# Design review: a minibinder against a thioredoxin family protein

The target is a thioredoxin family protein from Pseudomonadota.

Target sequence: MLCFNSLAESDFHHELAASTGPVLVMFGAPGCGTCRKVEKLLPQAVAGLVTGLYKVDVQQSMGLARAYEVFHLPALFLFVDGRYHAAIESEVTAVKMQQALEQALAAPPQDEP

Starting binder: RRSRRLERKIREYLERLIEEDKDEEIGQALYFFYFLNGGDPDVLAFFIRLVREVREEVEERRR

Predicted starting complex, target first:
């Protein structure tokens, strides 16, 4: 039963540093229709693959969006045990997300932007 | 300099969208990135240049 926890600039690093296992962070915005669809689909699509879901509103946290070099919405990032692991580019279906997450987890962490 | 890594990621994204004829999504990404970076005309020019370059590359492969 995965639910999104909201993050902003003030608590982003603190909350992620306390997280355990693989978690996904979604950058999105209220006016983004695709973001709303992904927010609805993602919990089911990654059930059993991650231990948590987080969302960042780029309109309220533009500095975070710039720091992570976000250039389209939504954007998904995988963190493992509080550390940046990878940017995830995938359709949000159970099959595609499982493939993308397994590939990312099998590879060493990417450099954090 | 992170611009090379970012440029590569943008090019890969644009290539997918151009191959799938998703011009509307390209425009949305351009405007989002432009506004996120303070409306800097150099950022706009950079993104537009990448779009043009990737379109030419995709068209070359199709011939």
């Amino acid at each position: 039963m995965l639910c999104f926890n909201s993050l902003a600039e003030s608590d982003f690093h603190h909350e992620l540093a306390a997280s355990t296992g693989p978690v996904l962070v979604m950058f999105g915005a209220p006016g983004c229709g695709t973001c709303r669809k992904v927010e609805k689909l993602l919990p089911q699509a990654v059930a059993g693959l991650v231990t948590g879901l987080y969302k960042v509103d780029v309109q309220q946290s533009m500095g975070l969006a710039r720091a992570y070099e976000v250039f389209h919405l939504p954007a998904l990032f995988l963190f493992v045990d509080g550390r940046y692991h990878a940017a995830i580019e995938s359709e949000v279906t159970a099959v595609k997300m499982q493939q993308a997450l397994e590939q990312a987890l099998a590879a060493p962490p990417q450099d954090e932007p | 300099r992170r611009s090379r890594r970012l440029e590569r990621k943008i090019r890969e994204y644009l290539e997918r969208l151009i191959e799938e004829d998703k011009d509307e999504e390209i425009g949305q990404a351009l405007y989002f990135f432009y506004f996120l970076n303070g409306g800097d005309p150099d950022v706009l020019a950079f993104f537009i240049r990448l779009v043009r370059e990737v379109r030419e590359e995709v068209e070359e492969r199709r011939r």

Every structure and binding outcome here comes from computational prediction, not from measurement.

## The surface around target F71 and H72

Step 1 makes L6T, F32Y and L36F in the starting binder, and the predicted effect is strongly negative. On binder helix 2, F32 lies against target V58, V70, F71, H72 and L73, whereas Y32 keeps only L73. F36 shifts toward the vacated surface and gives up the backbone hydrogen bond to target R66. On helix 1, T6 hydrogen-bonds to target E69 but leaves F71, and R16 loses its salt bridge to target E89. Any of the three mutations could be responsible.

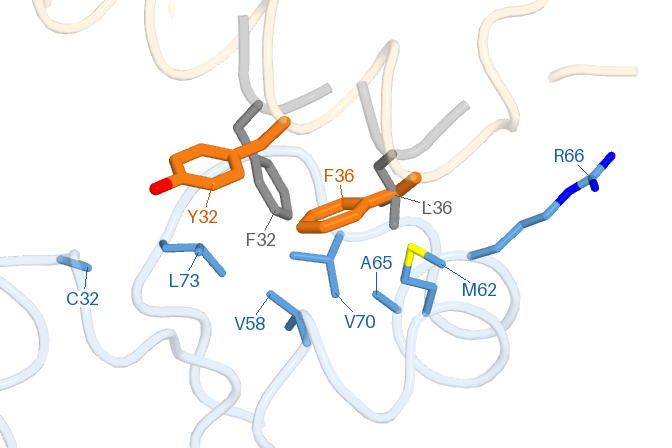
Binder L36F and F32Y near target V58, R66, V70 and L73, with old side chains gray, new ones orange and target residues blue. These views use one predicted model apiece and draw its polar contacts as dashes; only those that persist from model to model count as bonds in the text.

Step 2 combines Y13L, R16T and F33V, giving much lower predicted affinity. In the starting binder, Y13 and F33 both touch target F71, and R16 pairs with target E89. The variant cannot be placed reliably on the target, so the loss of two rings and a charge is only a plausible explanation.

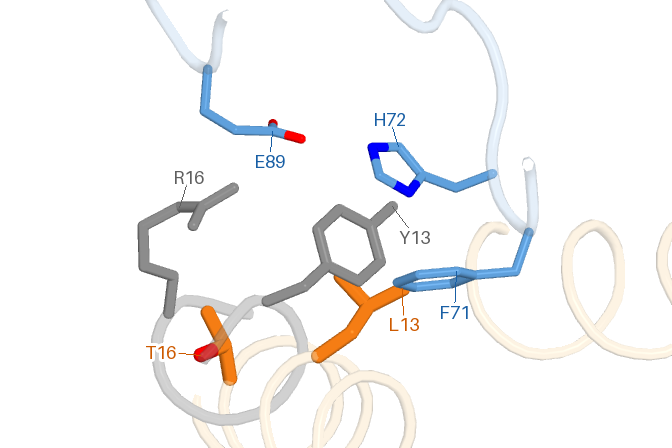
Binder Y13L and R16T beside target F71, H72 and E89.

Step 3 puts A29V, F33Y and L36F into helix 2. Predicted affinity falls far below that of the start. All three enlarge side chains that face the target, near F71 or the helix bearing M62, A65 and R66. Crowding is possible, but there is no dependable bound model to check.

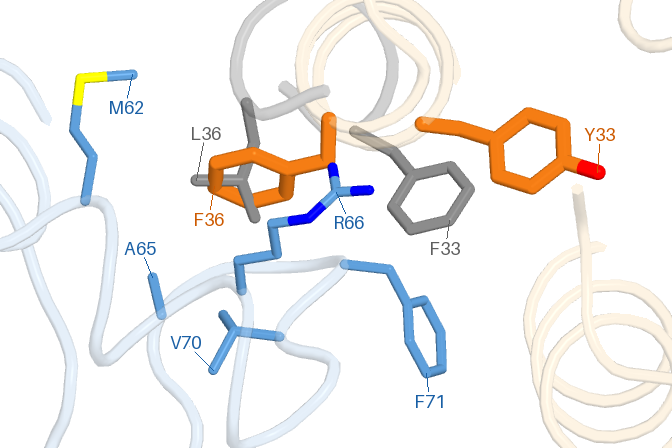
Binder L36F and F33Y with target M62, A65, R66, V70 and F71.

Step 4 tests F32V alone, and predicted affinity is lower. Valine retains target H72 and L73 but no longer reaches V58, V70 or F71. Binder L36 moves onto target V58 and V70 and stops packing against R66, while binder F35 picks up target M62. These adjustments apparently cannot replace a broad, nonpolar ring.

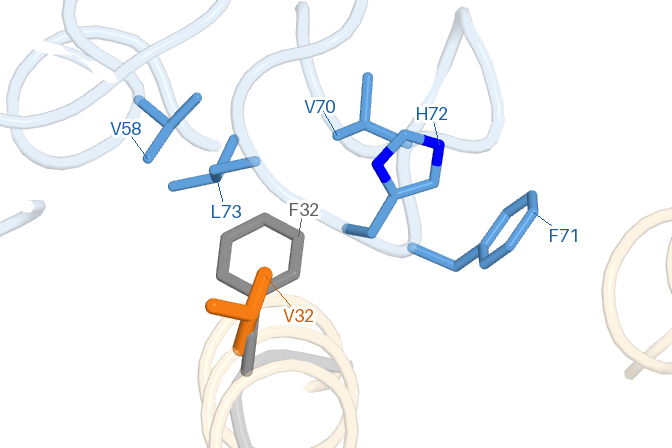
Binder F32V among target V58, V70, F71, H72 and L73.

Step 5, I10M in helix 1, leaves predicted affinity essentially unchanged. Either hydrophobic side chain rests on target F71, which suggests some freedom of shape here. The starting design remains the running best.

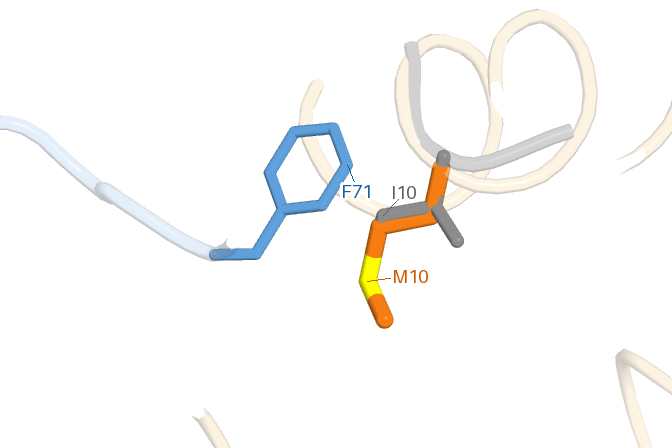
Binder I10M next to target F71.

Step 6 makes Y13W, a turn further along the helix, and the predicted effect is positive. Tryptophan meets the same target residues as tyrosine, F71 and H72, and its larger ring may cover them more fully. Binder A29 now settles against target H72, while binder K9 comes away from F71. Y13W is carried forward in the running best.

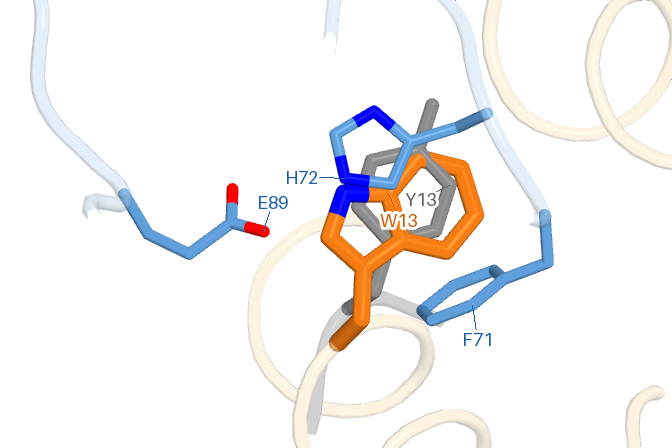
Binder Y13W with target F71, H72 and E89.

## The edges near target M62 and D111

Step 7 adds R1G, I10M and F35W, and predicted affinity is higher. Binder F35 has no consistent partner, but W35 extends from helix 2 onto target V58, Q59 and M62. Position 1 makes no stable contact in either form, and M10 keeps target F71. The newly covered, largely nonpolar patch is the likeliest explanation, although F35W is not tested alone. All three mutations join the running best.

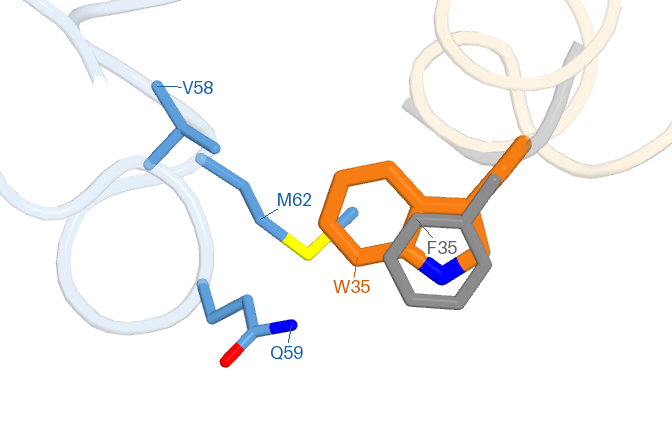
Binder F35W beside target V58, Q59 and M62.

Step 8 tries R5I, with a neutral predicted effect. Near the start of helix 1, R5 donates a hydrogen bond to the backbone of target D111, in the C-terminal tail. Isoleucine makes no lasting contact, and binder R16 also stops packing against target E89, though their salt bridge remains. The mutation is not kept.

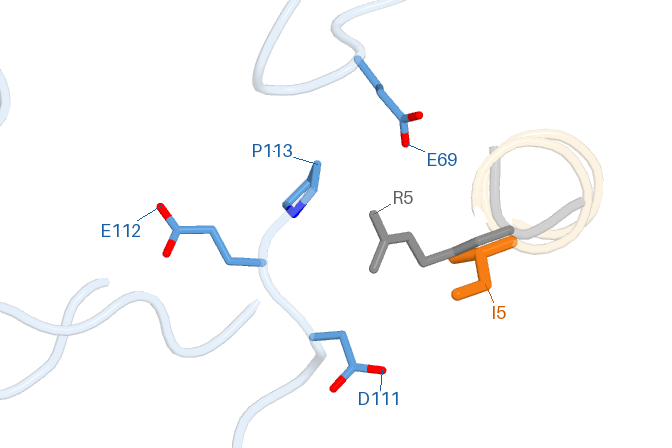
Binder R5I near target E69, D111, E112 and P113.

Step 9 reverses the charge at that position with R5E, and predicted affinity hardly moves. The bond to target D111 disappears again, and an acid near this acidic tail brings no evident penalty. The contact probably contributes little, but the running best retains R5.

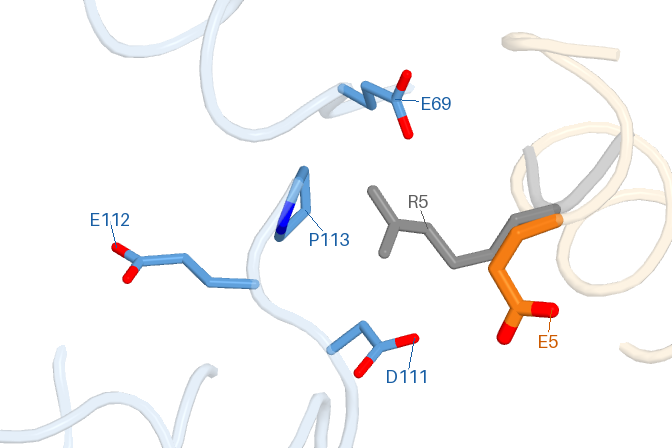
Binder R5E near target E69, D111, E112 and P113.

## The target loop from V70 to L73 and its surroundings

Step 10 brings together E12R, K22R and A29N, for about the same predicted affinity. Binder positions 12 and 22 have no regular target partner before or after. N29 stays on target H72 and adds a hydrogen bond to the L73 backbone. Binder K9 regains target F71, while R16 loses its packing on target E89. The new bond may only repay the cost of removing water from the amide, and none of the mutations is kept.

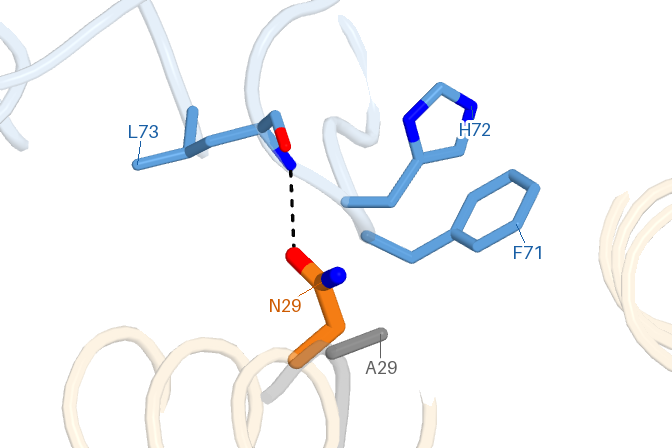
Binder A29N with target F71, H72 and L73.

Step 11 introduces M10V, R16N and N37Y. The predicted effect is large and negative. V10 still touches target F71, and Y37 gains packing on target R66 and a hydrogen bond to the V70 backbone. However, N16 loses the salt bridge to target E89, and binder A29 and F32 lose target H72 and V58, respectively. The losses seem to outweigh the gains, though the blame cannot be assigned to one mutation.

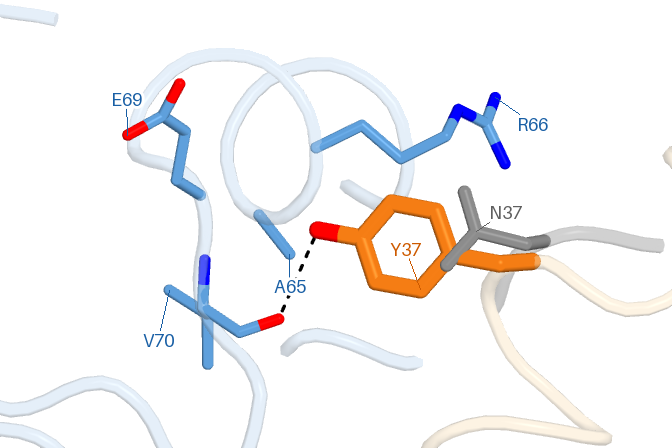
Binder N37Y among target A65, R66, E69 and V70.

With A29M alone, step 12 lowers predicted affinity sharply. Alanine sits against target H72, whereas methionine contacts F71 instead. Binder R2 and K9 pick up target E69 and F71, respectively, but R16 loses both its packing and its salt bridge with target E89. A long side chain here may force the binder to sit differently, which the shorter asparagine largely avoids.

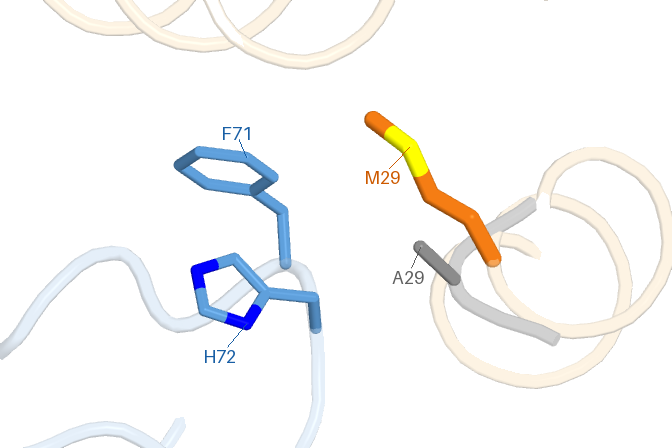
Binder A29M beside target F71 and H72.

## Binder helix 3 and the face toward target V58 to L73

Step 13 makes L50V in helix 3, with no appreciable predicted effect. Neither residue engages the target, so the result says little about the interface. L50 stays.

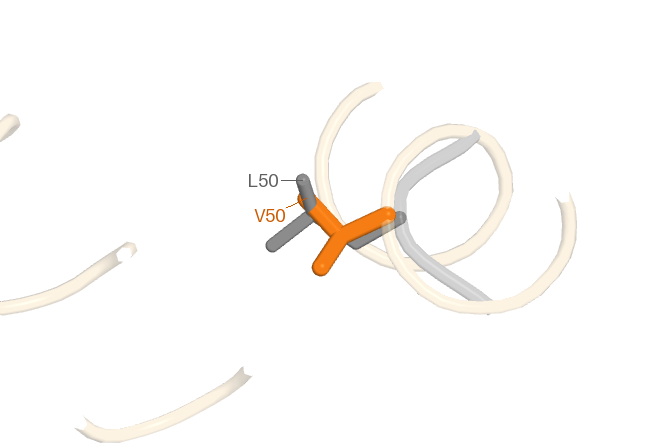
Binder L50V, with no target residue near enough to be drawn.

Step 14 combines M10L, L36E and F47Y, and predicted affinity is far lower. In the running best, M10 rests on target F71, F47 only grazes it, and L36 nestles against target M62, A65 and R66. The variant has no trustworthy binding arrangement. Burying a carboxylate in the leucine's place could be costly even with R66 nearby, but the other mutations may contribute.

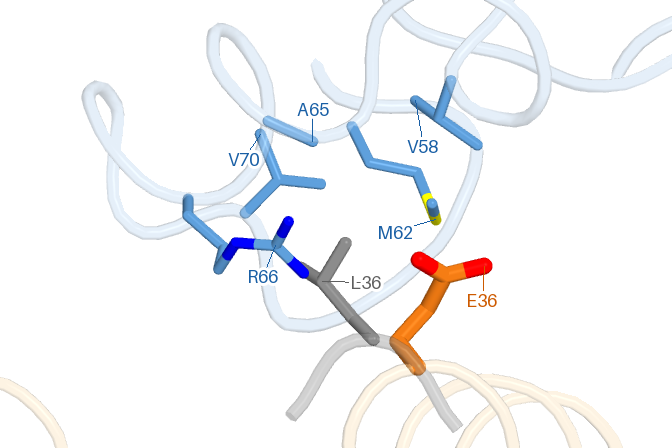
Binder L36E with target V58, M62, A65, R66 and V70.

Step 15 exchanges leucines and phenylalanines through L6F, F32L and F33L, with a strongly negative predicted effect. F6 and L33 keep the same partners as the residues they replace, and L32 loses only target V58. Binder R16 and A29 also stop packing on target E89 and H72, respectively. These modest changes do not fully explain so large a drop, and a poorer fit around target F71 is one possibility.

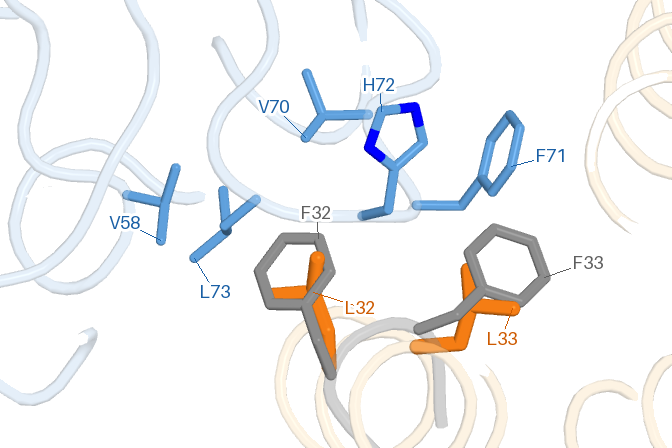
Binder F32L and F33L among target V58, V70, F71, H72 and L73.

Step 16 applies M10I, Y34F and W35F, and predicted affinity comes out lower. I10 maintains contact with target F71, and binder position 34 has no settled partner either way. F35 merely brushes target M62, where W35 covers V58, Q59 and M62. Since isoleucine and methionine perform alike in step 5, this supports a role for W35 without isolating it.

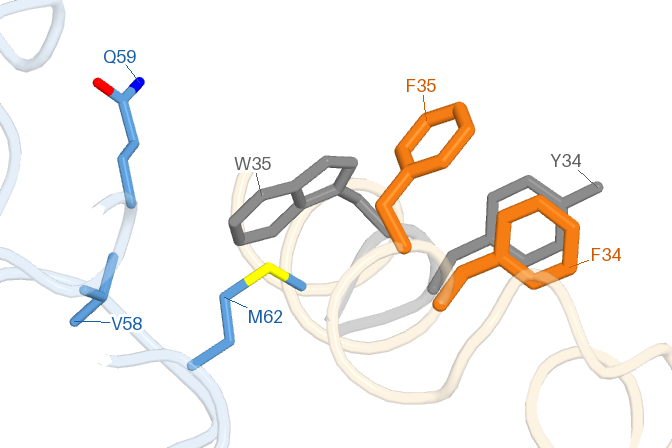
Binder W35F and Y34F near target V58, Q59 and M62.

## The interface as a whole

The best design overall comes from step 7 and carries R1G, I10M, Y13W and F35W. Its predicted affinity is much higher than that of the start, and its interface is modelled with confidence.

Final binder: GRSRRLERKMREWLERLIEEDKDEEIGQALYFFYWLNGGDPDVLAFFIRLVREVREEVEERRR

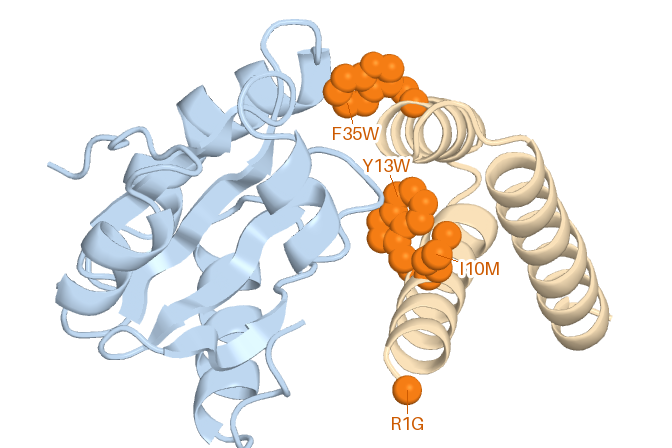
The final complex, with the target pale blue, the binder pale orange and side chains that differ from the start as orange spheres.

The predictions favor a hydrophobic cradle for target F71, formed by binder L6, M10 or I10, W13, F32 and F33. Single mutations give the clearest evidence at binder positions 13 and 32. Tryptophan is preferred to tyrosine at 13, where it also hydrogen-bonds to target H72 in the final model, and phenylalanine is preferred to valine at 32.

Around that center, evidence from combined mutations favors tryptophan at binder position 35 to reach target V58, Q59 and M62, leucine at 36 against the target helix, and arginine at 16 to pair with target E89. Binder positions 5 and 50 tolerate the substitutions tried, and position 29 accepts alanine or asparagine.

The predictions argue against a long side chain at binder position 29 and a small one at 32. Less directly, they disfavor a charge or a bulky ring at 36, loss of the ring at 33, and new hydrogen bonds that come at the expense of existing packing and the salt bridge to target E89.